# Side-chain changes in a minibinder against the CELSR3 laminin G-like domain

A surface of strands and loops that mixes aromatic rings with charged groups poses a chemical problem. A binder gains by shielding the rings from water, but pays for any charge or hydrogen-bonding group it buries without a partner. Here that surface belongs to a laminin G-like domain of human cadherin EGF LAG seven-pass G-type receptor 3 (CELSR3), and a helical minibinder of 94 residues meets it mainly through helices 1 and 2. All structures and binding outcomes described here are computed, not measured.

Target sequence: PHHFRGNGTLSWNFGSDMAVSVPWYLGLAFRTRATQGVLMQVQAGPHSTLLCQLDRGLLSVTVTRGSGRASHLLLDQVTVSDGRWHDLRLELQEEPGGRRGHHVLMVSLDFSLFQDTMAVGSELQGLKVKQLHVGGLPPGSAEEAPQGLVGCIQGVWLGSTPSGSPALLPPSHRVNAEPGC

Starting binder: SRARAALQAVRVAKDILAEESEEARVLVWLAAREERRRRGRITAESLFRIVARGLLETSPRARDFLREARRRLRRLGPLGRGALRGIDRAERES

Predicted structure:
């Protein structure tokens, strides 16, 4: 695990070797008492992002697509800023019974005790994954930079299978993120 | 009451699994996802059957973790009974 103090970031750069697939899996576990903070951001293609963050103590997930359209999910079933570990899993999947090639993102918290889905369109499959940021965004990455997390994160992974093996390579950049929790 | 028992079981499970390997957490998540898909919900019993199986399959310290889980679940009184049955079933099956 890593401890974040509000100004920290772990980052990975993937070059050209990782692409969004369907199905696609992302995950981490986190612990915080803060009501705002970045958990993770994925940057893909020229203009697509996935941002998981805390908003007023609730898990917020936003997918912005290259077209400029955004999908937003607020998991309002539970407050997660309670100082306890929470297990977060995201799964990009084909829309059940929907138009072919259209996708949904399933957001699952605490071993599927709480979950919800949102439609994310058809633009994400095959996009090259450029970067992953955890715990915070690098300086100057956004005009209204989201608050960095004060708390702990562990078990970060992403990939085309639900088990992230091998583990993600060490991050290419670590700022103010201390090993341990 | 059944929902409250599931909530408390999840809280114990999170604490136990946070100290375990990523492999154990992934196995538990996958099994819980399948159980929810099949049954429509997760019960305290089914969660702890899943947790205990995941620990027994992956952790050399499974007995220590399950002893601690039982201790916490017993402190919950009737709310912990389902989860305790889940552990018992997993151990019988191993």
């Amino acid at each position: 695990p890593h401890h974040f103090r509000g100004n920290g970031t772990l980052s990975w750069n993937f070059g050209s070797d990782m692409a969004v697939s369907v199905p696609w899996y992302l995950g981490l576990a986190f612990r915080t008492r803060a009501t705002q903070g970045v958990l993770m951001q994925v940057q893909a293609g020229p203009h697509s992002t996935l941002l998981c963050q805390l908003d007023r103590g609730l898990l917020s997930v936003t997918v912005t697509r290259g077209s400029g359209r955004a999908s937003h999910l607020l998991l309002d079933q539970v407050t997660v800023s309670d100082g306890r570990w929470h297990d977060l899993r995201l799964e990009l999947q084909e829309e059940p019974g929907g138009r072919r090639g259209h996708h949904v993102l399933m957001v699952s918290l605490d071993f599927s005790l709480f979950q919800d889905t949102m439609a994310v369109g058809s633009e994400l499959q095959g996009l090259k994954v450029k970067q992953l940021h955890v715990g915070g965004l690098p300086p100057g990455s956004a005009e209204e930079a989201p608050q960095g997390l004060v708390g702990c994160i562990q078990g970060v992974w992403l990939g085309s299978t639900p088990s992230g093996s091998p583990a993600l390579l060490p991050p290419s950049h670590r700022v103010n993120a201390e090993p341990g929790c | 009451s059944r929902a409250r028992a599931a909530l408390q079981a999840v809280r114990v499970a999170k604490d136990i699994l946070a100290e375990e390997s990523e492999e154990a957490r992934v196995l538990v998540w996958l099994a819980a996802r399948e159980e929810r898909r099949r049954r429509g919900r997760i019960t305290a019993e089914s969660l702890f059957r899943i947790v205990a199986r995941g620990l027994l399959e992956t952790s050399p310290r499974a007995r220590d973790f399950l002893r601690e889980a039982r201790r916490r679940l017993r402190r919950l009184g009737p709310l912990g009974r389902g989860a305790l049955r889940g552990i018992d079933r997993a151990e019988r099956e191993s």

Each mutant is made from, and compared with, the baseline, meaning the best design up to that point.

## V26H

Variant V26H has higher predicted affinity than the starting baseline. On binder helix 2, Val26 rests against target Trp157 and Ser163. Histidine keeps the Trp157 contact, lies against target Pro162, and hydrogen-bonds to both the Pro162 backbone and target Arg89. The gain plausibly comes from satisfying polar groups that valine cannot bond with. V26H joins the baseline.

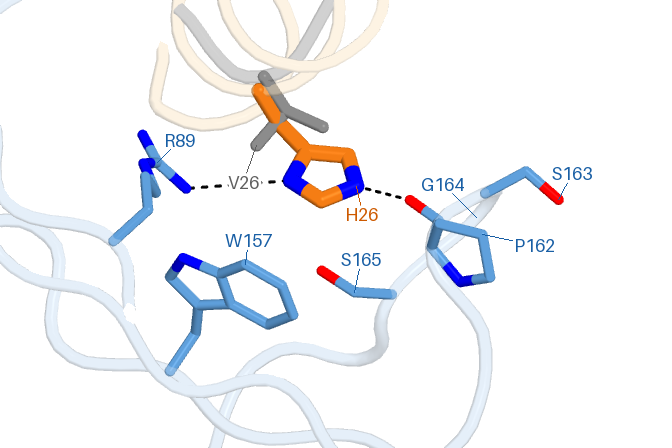
V26H, with the old side chain gray, the new one orange, and target residues including Arg89, Trp157 and Pro162 blue. These views use one predicted model apiece and draw its polar contacts as dashes; the discussion ignores those that don't recur across predictions.

## R33P and L47R

Under R33P and L47R, predicted binding is far worse. Binder Arg33, on helix 2, forms a salt bridge with target Glu91, while Leu47 on helix 3 grazes target Phe111. The mutant cannot be placed reliably, so its contacts are unknown. Proline removes a charge and tends to break helices, and arginine brings a charge near a hydrophobic ring; either could be responsible.

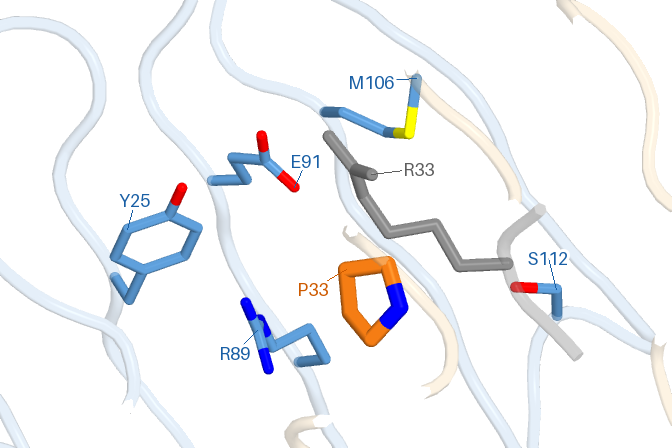
R33P, with target Tyr25, Arg89, Glu91, Met106 and Ser112.

## W29K

The W29K mutant is predicted to bind much more weakly than the baseline. Binder Trp29, on helix 2, spreads across target Tyr25, Arg89, Glu91 and Trp157. With lysine, no dependable bound arrangement emerges. A thin, flexible cation is probably a poor substitute for a broad ring, particularly beside a target arginine.

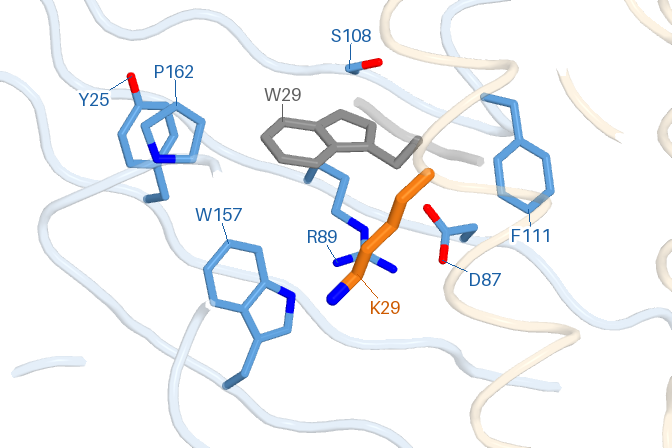
W29K laid onto the earlier design's pose, near target Tyr25, Arg89 and Trp157.

## R33L

Grafting R33L onto the baseline greatly loosens its predicted grip. Leucine gives up the salt bridge and only brushes target Glu91, Met106, Ser112 and Gln115. Binder Arg37 pairs with Glu91 instead, without rescuing the result. Since leucine suits helices well, this single change suggests that the polar contact from position 33 itself matters.

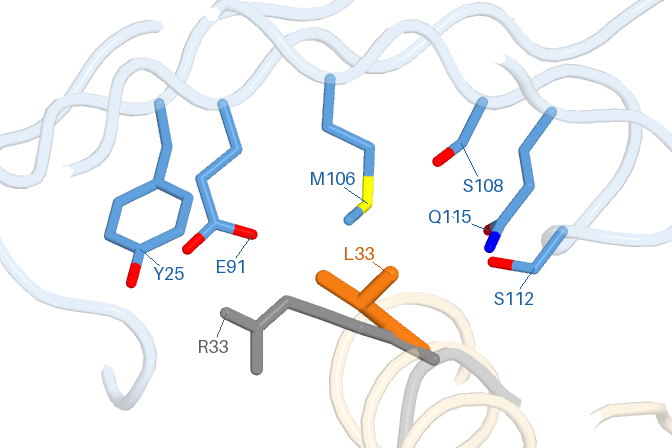
R33L, with target Glu91, Met106, Ser112 and Gln115.

## R36I

The predicted outcome of R36I is essentially no change in binding. Binder Arg36, on helix 2, hydrogen-bonds to the backbone of target Ser112 and Leu113 and lies against Ser112 and Gln115. Isoleucine keeps only the packing against Ser112, while binder His26 picks up target Pro166. The arginine's bonds appear dispensable, perhaps because water can replace them. The baseline retains Arg36.

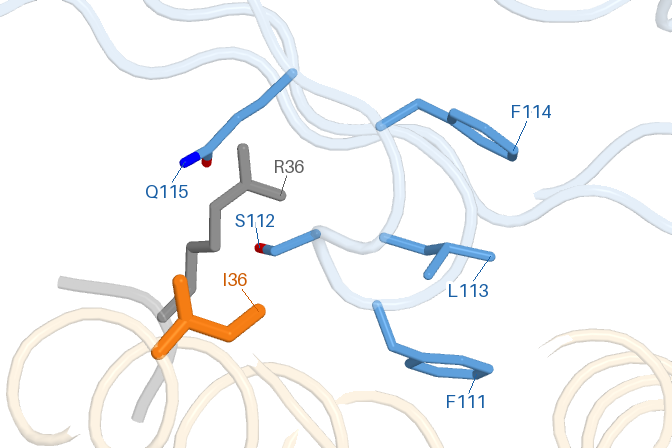
R36I, with target Ser112, Leu113 and Gln115.

## A18V

Variant A18V has a predicted affinity similar to the baseline's. Alanine and valine both touch target Trp85 from this position on helix 1, so the extra bulk finds no new partner. Binder Arg25 gains a salt bridge to target Asp87 and contact with Phe111, yet these bring no clear advantage. Ala18 stays.

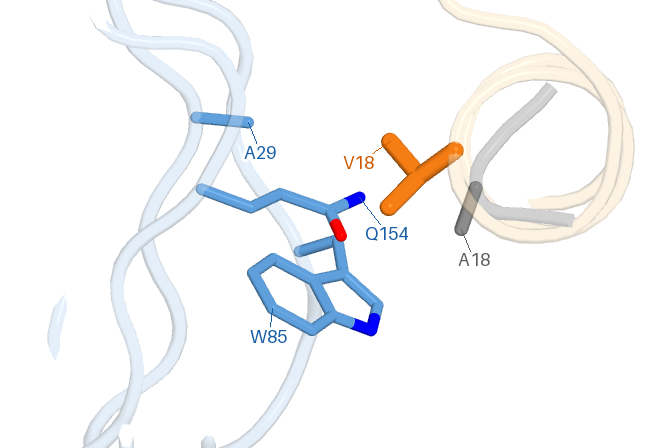
A18V, with target Ala29, Trp85 and Gln154.

## H26T

Under H26T, modelled binding is about the same. Threonine loses histidine's contacts with target Trp157 and Pro162 but preserves the hydrogen bond to target Arg89. Notice that threonine is close in size to the original valine but carries a hydroxyl. This suggests that bonding to Arg89 matters more here than having a ring. His26 remains in the baseline.

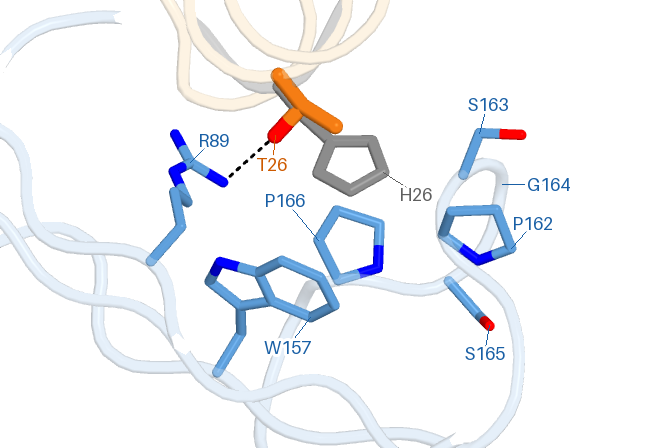
H26T, with target Arg89, Trp157 and Pro162.

## L17K and R25M

For the mutant combining L17K and R25M, computed binding is far weaker than the baseline's. Binder Leu17, on helix 1, sits against target Phe111, while Arg25 on helix 2 skims target Asp87, Arg89, Phe111, Gln154 and Gly155. The mutant yields no trustworthy complex. A charged lysine may be costly against the phenyl ring, but its effect cannot be separated from losing the arginine.

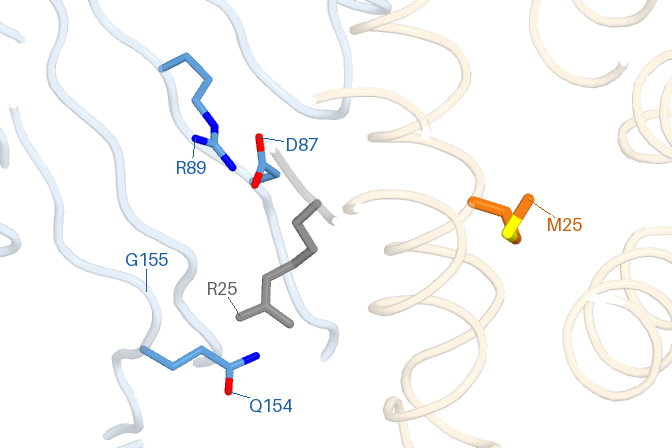
R25M laid onto the earlier design's pose, with target Asp87, Arg89, Gln154 and Gly155.

## V10I and R36L

Adding V10I and R36L to the baseline sharply weakens its predicted hold. On helix 1, Val10 contacts target Asp110 and Leu113, whereas isoleucine keeps only Leu113. Binder Leu36 lacks the arginine's hydrogen bonds and hardly reaches target Ser112 and Gln115. The binder shifts, and its Lys14 no longer packs against target Trp85. The earlier tolerance of R36I casts suspicion on V10I, but leucine and isoleucine differ in shape, so the cause remains open.

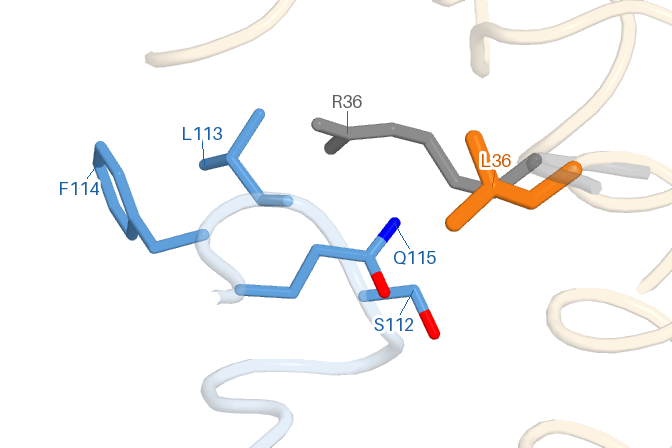
R36L, with target Ser112, Leu113, Phe114 and Gln115.

## L17W and I42D

The outcome of L17W with I42D is a large loss in predicted binding. Binder Leu17 contacts target Phe111, and Ile42, in a binder loop, lightly touches Phe111 and Ser112. Neither replacement maintains contact with the target. Binder Lys14 also loses its hydrogen bonds to target Trp85 and His86, and new contacts from binder Leu7, Lys14 and Glu19 do not compensate. An oversized ring, a carboxylate near a hydrophobic patch, or both may disturb the fit.

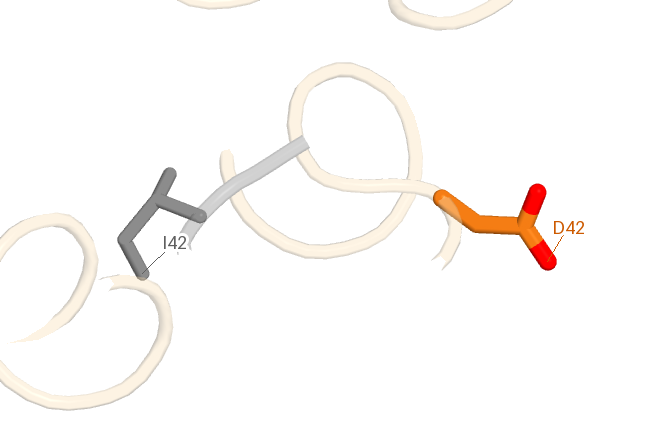
I42D, with the old binder laid onto the new pose and no target residue near enough to draw.

## E22D and F48M

The variant with E22D and F48M has higher predicted affinity than the baseline. On helix 2, Glu22 lies against target Gly155, which the shorter aspartate only just reaches. Position 48, on helix 3, has no lasting target contact before or after. Elsewhere, binder Arg25 gains contact with target Gln154, and binder His26 with target Pro166. The changed residues' own contacts do not explain the improvement, and neither change can be credited alone. Both enter the baseline.

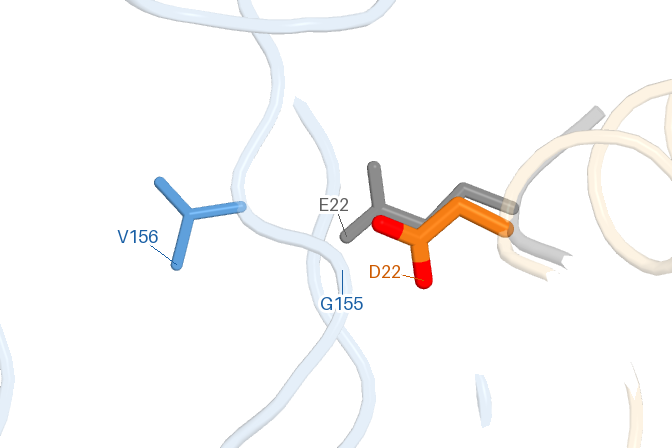
E22D, with target Gly155 and Val156.

## W29V

Under W29V, predicted binding is far worse. In this baseline, binder Trp29 covers target Tyr25, Arg89, Trp157 and Pro162; valine holds none of them. The binder moves, losing the packing of its Leu30 against target Ser163 and of its Arg33 against target Glu91. Read alongside W29K, this implies that the site needs the reach and flat face of a large ring, beyond simple hydrophobicity.

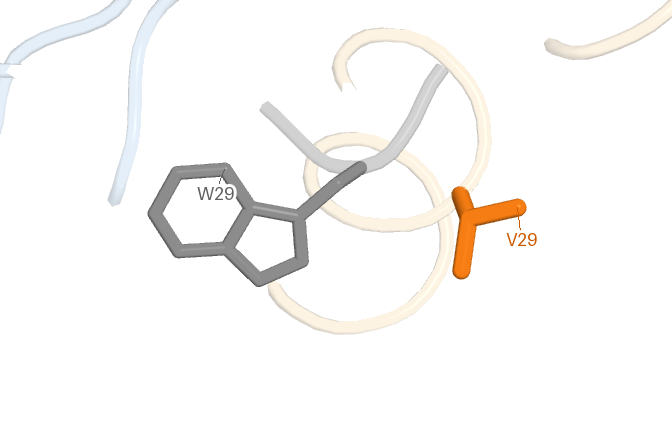
W29V, with the old binder laid onto the new pose and no target residue close enough to show.

## K14N

The K14N mutant is predicted to bind much more strongly than the baseline. On helix 1, Lys14 packs against target Trp85, hydrogen-bonds to its backbone and to His86, and forms a salt bridge with target Asp110. Asparagine keeps both Trp85 interactions, nestles against His86, and exchanges the salt bridge for a hydrogen bond.

Elsewhere, binder Ala6, Ala18 and Asp22 gain contacts with target Leu113, Gln154 and Gly155, respectively. Binder Arg25 lets go of Gln154, and binder Arg36 loses its bond to the Leu113 backbone. A compact, neutral amide may satisfy this polar site while costing less to dehydrate and immobilize than lysine. K14N is carried forward.

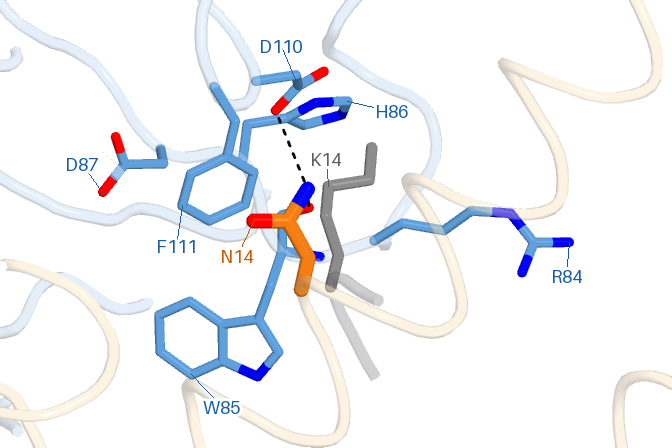
K14N, with target Arg84, Trp85, His86 and Asp110.

## A6F

Grafting A6F onto the baseline loosens its modelled grip. From helix 1, both alanine and phenylalanine touch target Leu113. The ring adds no partner, while binder Leu7, Arg25 and Trp29 lose contact with target Phe114, Phe111 and Trp157, respectively. Added bulk here may prevent close packing farther along the interface.

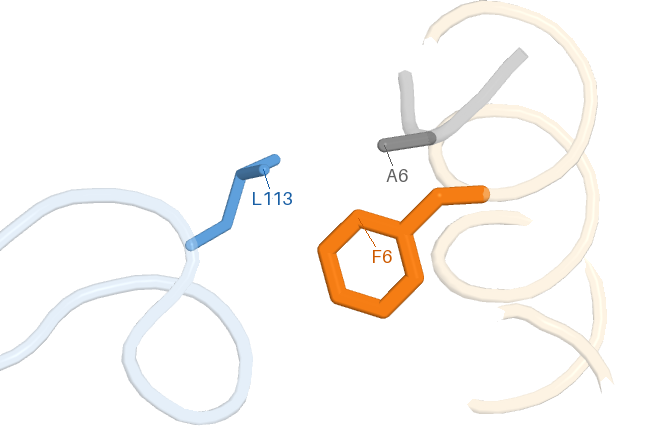
A6F, with target Leu113.

## H26L and R33N

The predicted outcome of H26L with R33N is a loss of binding strength. Binder Leu26 still touches target Trp157 but cannot make histidine's hydrogen bonds to Arg89 and the Pro162 backbone. Binder Asn33 replaces the salt bridge to target Glu91 with a hydrogen bond. Among other adjustments, binder Arg36 gains bonds to target Ser112 and Gln115, while binder Ala6 and Leu7 lose their packing. Both changes give up polar interactions, so either could contribute.

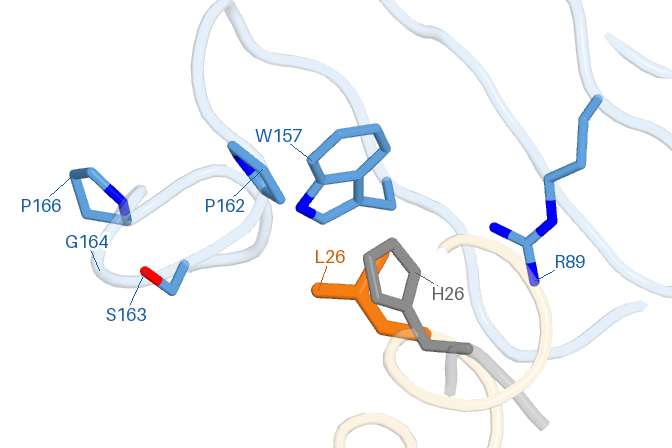
H26L, with target Arg89, Trp157 and Pro162.

## L17S and H26W

The variant with L17S and H26W has far lower predicted affinity than the baseline. Binder Ser17 still meets target Phe111, though with less nonpolar surface than leucine. Binder Trp26 spreads over target Tyr25, Arg89, Trp157 and Pro162, keeping the Pro162 backbone bond but losing the hydrogen bond to Arg89. Binder Trp29 gains contacts with target Ser108 and Phe111, while binder Asn14 and Arg25 lose some packing. Poorer cover of Phe111 or crowding around position 26 could explain the loss.

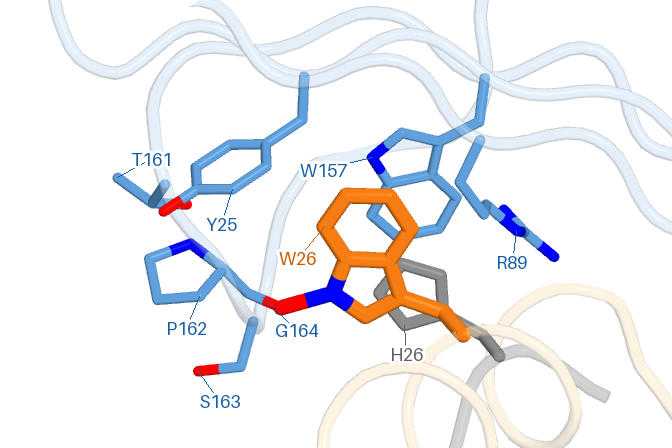
H26W, with target Tyr25, Arg89, Trp157 and Pro162.

## E23H

Under E23H, predicted binding is essentially unaffected. Neither glutamate nor histidine makes a persistent target contact from this position on helix 2, which probably explains the tolerance. The baseline keeps Glu23.

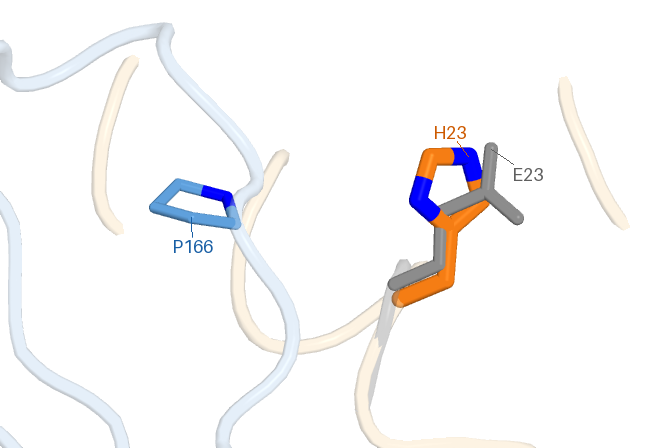
E23H, with target Pro166.

## The final design

The best design in the series carries K14N, E22D, V26H and F48M. It is predicted to bind far better than the start, and its interface is modelled with confidence.

Final binder: SRARAALQAVRVANDILAEESDEARHLVWLAAREERRRRGRITAESLMRIVARGLLETSPRARDFLREARRRLRRLGPLGRGALRGIDRAERES

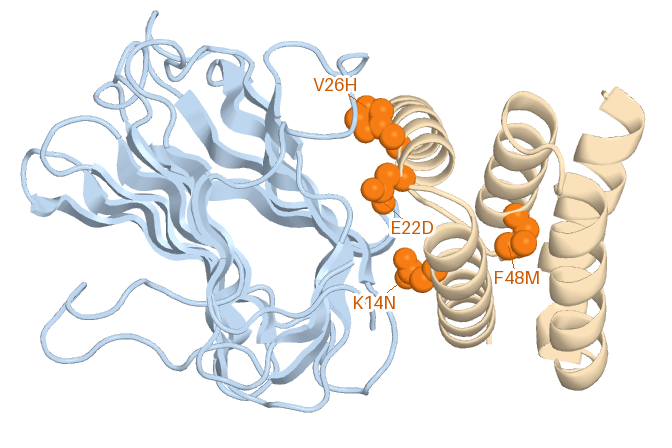
The final complex, with the target pale blue, the binder pale orange, and side chains that differ from the start as orange spheres.

## What this target wants from a binder

On binder helix 2, the predictions favor tryptophan at position 29, spanning target Tyr25, Arg89 and Trp157, and arginine at 33, paired with target Glu91. Position 26 does best with a modestly sized hydrogen-bonding partner for target Arg89, either histidine or threonine. Binder Asp22 and Met48 are supported only as a pair.

On helix 1, they favor asparagine over lysine at 14, bonded to target Asp110 and the Trp85 backbone, and alanine over phenylalanine at 6. Keeping binder Val10 against target Leu113 and binder Leu17 against target Phe111 is prudent, although that evidence comes from double mutants. Binder positions 18, 23 and 36 each tolerate a substitution without clear gain.

The predictions argue against replacing the ring at 29 with a small or charged side chain, removing the polar partners of target Glu91 and Arg89, and adding bulky aromatics where helix 1 already meets the target.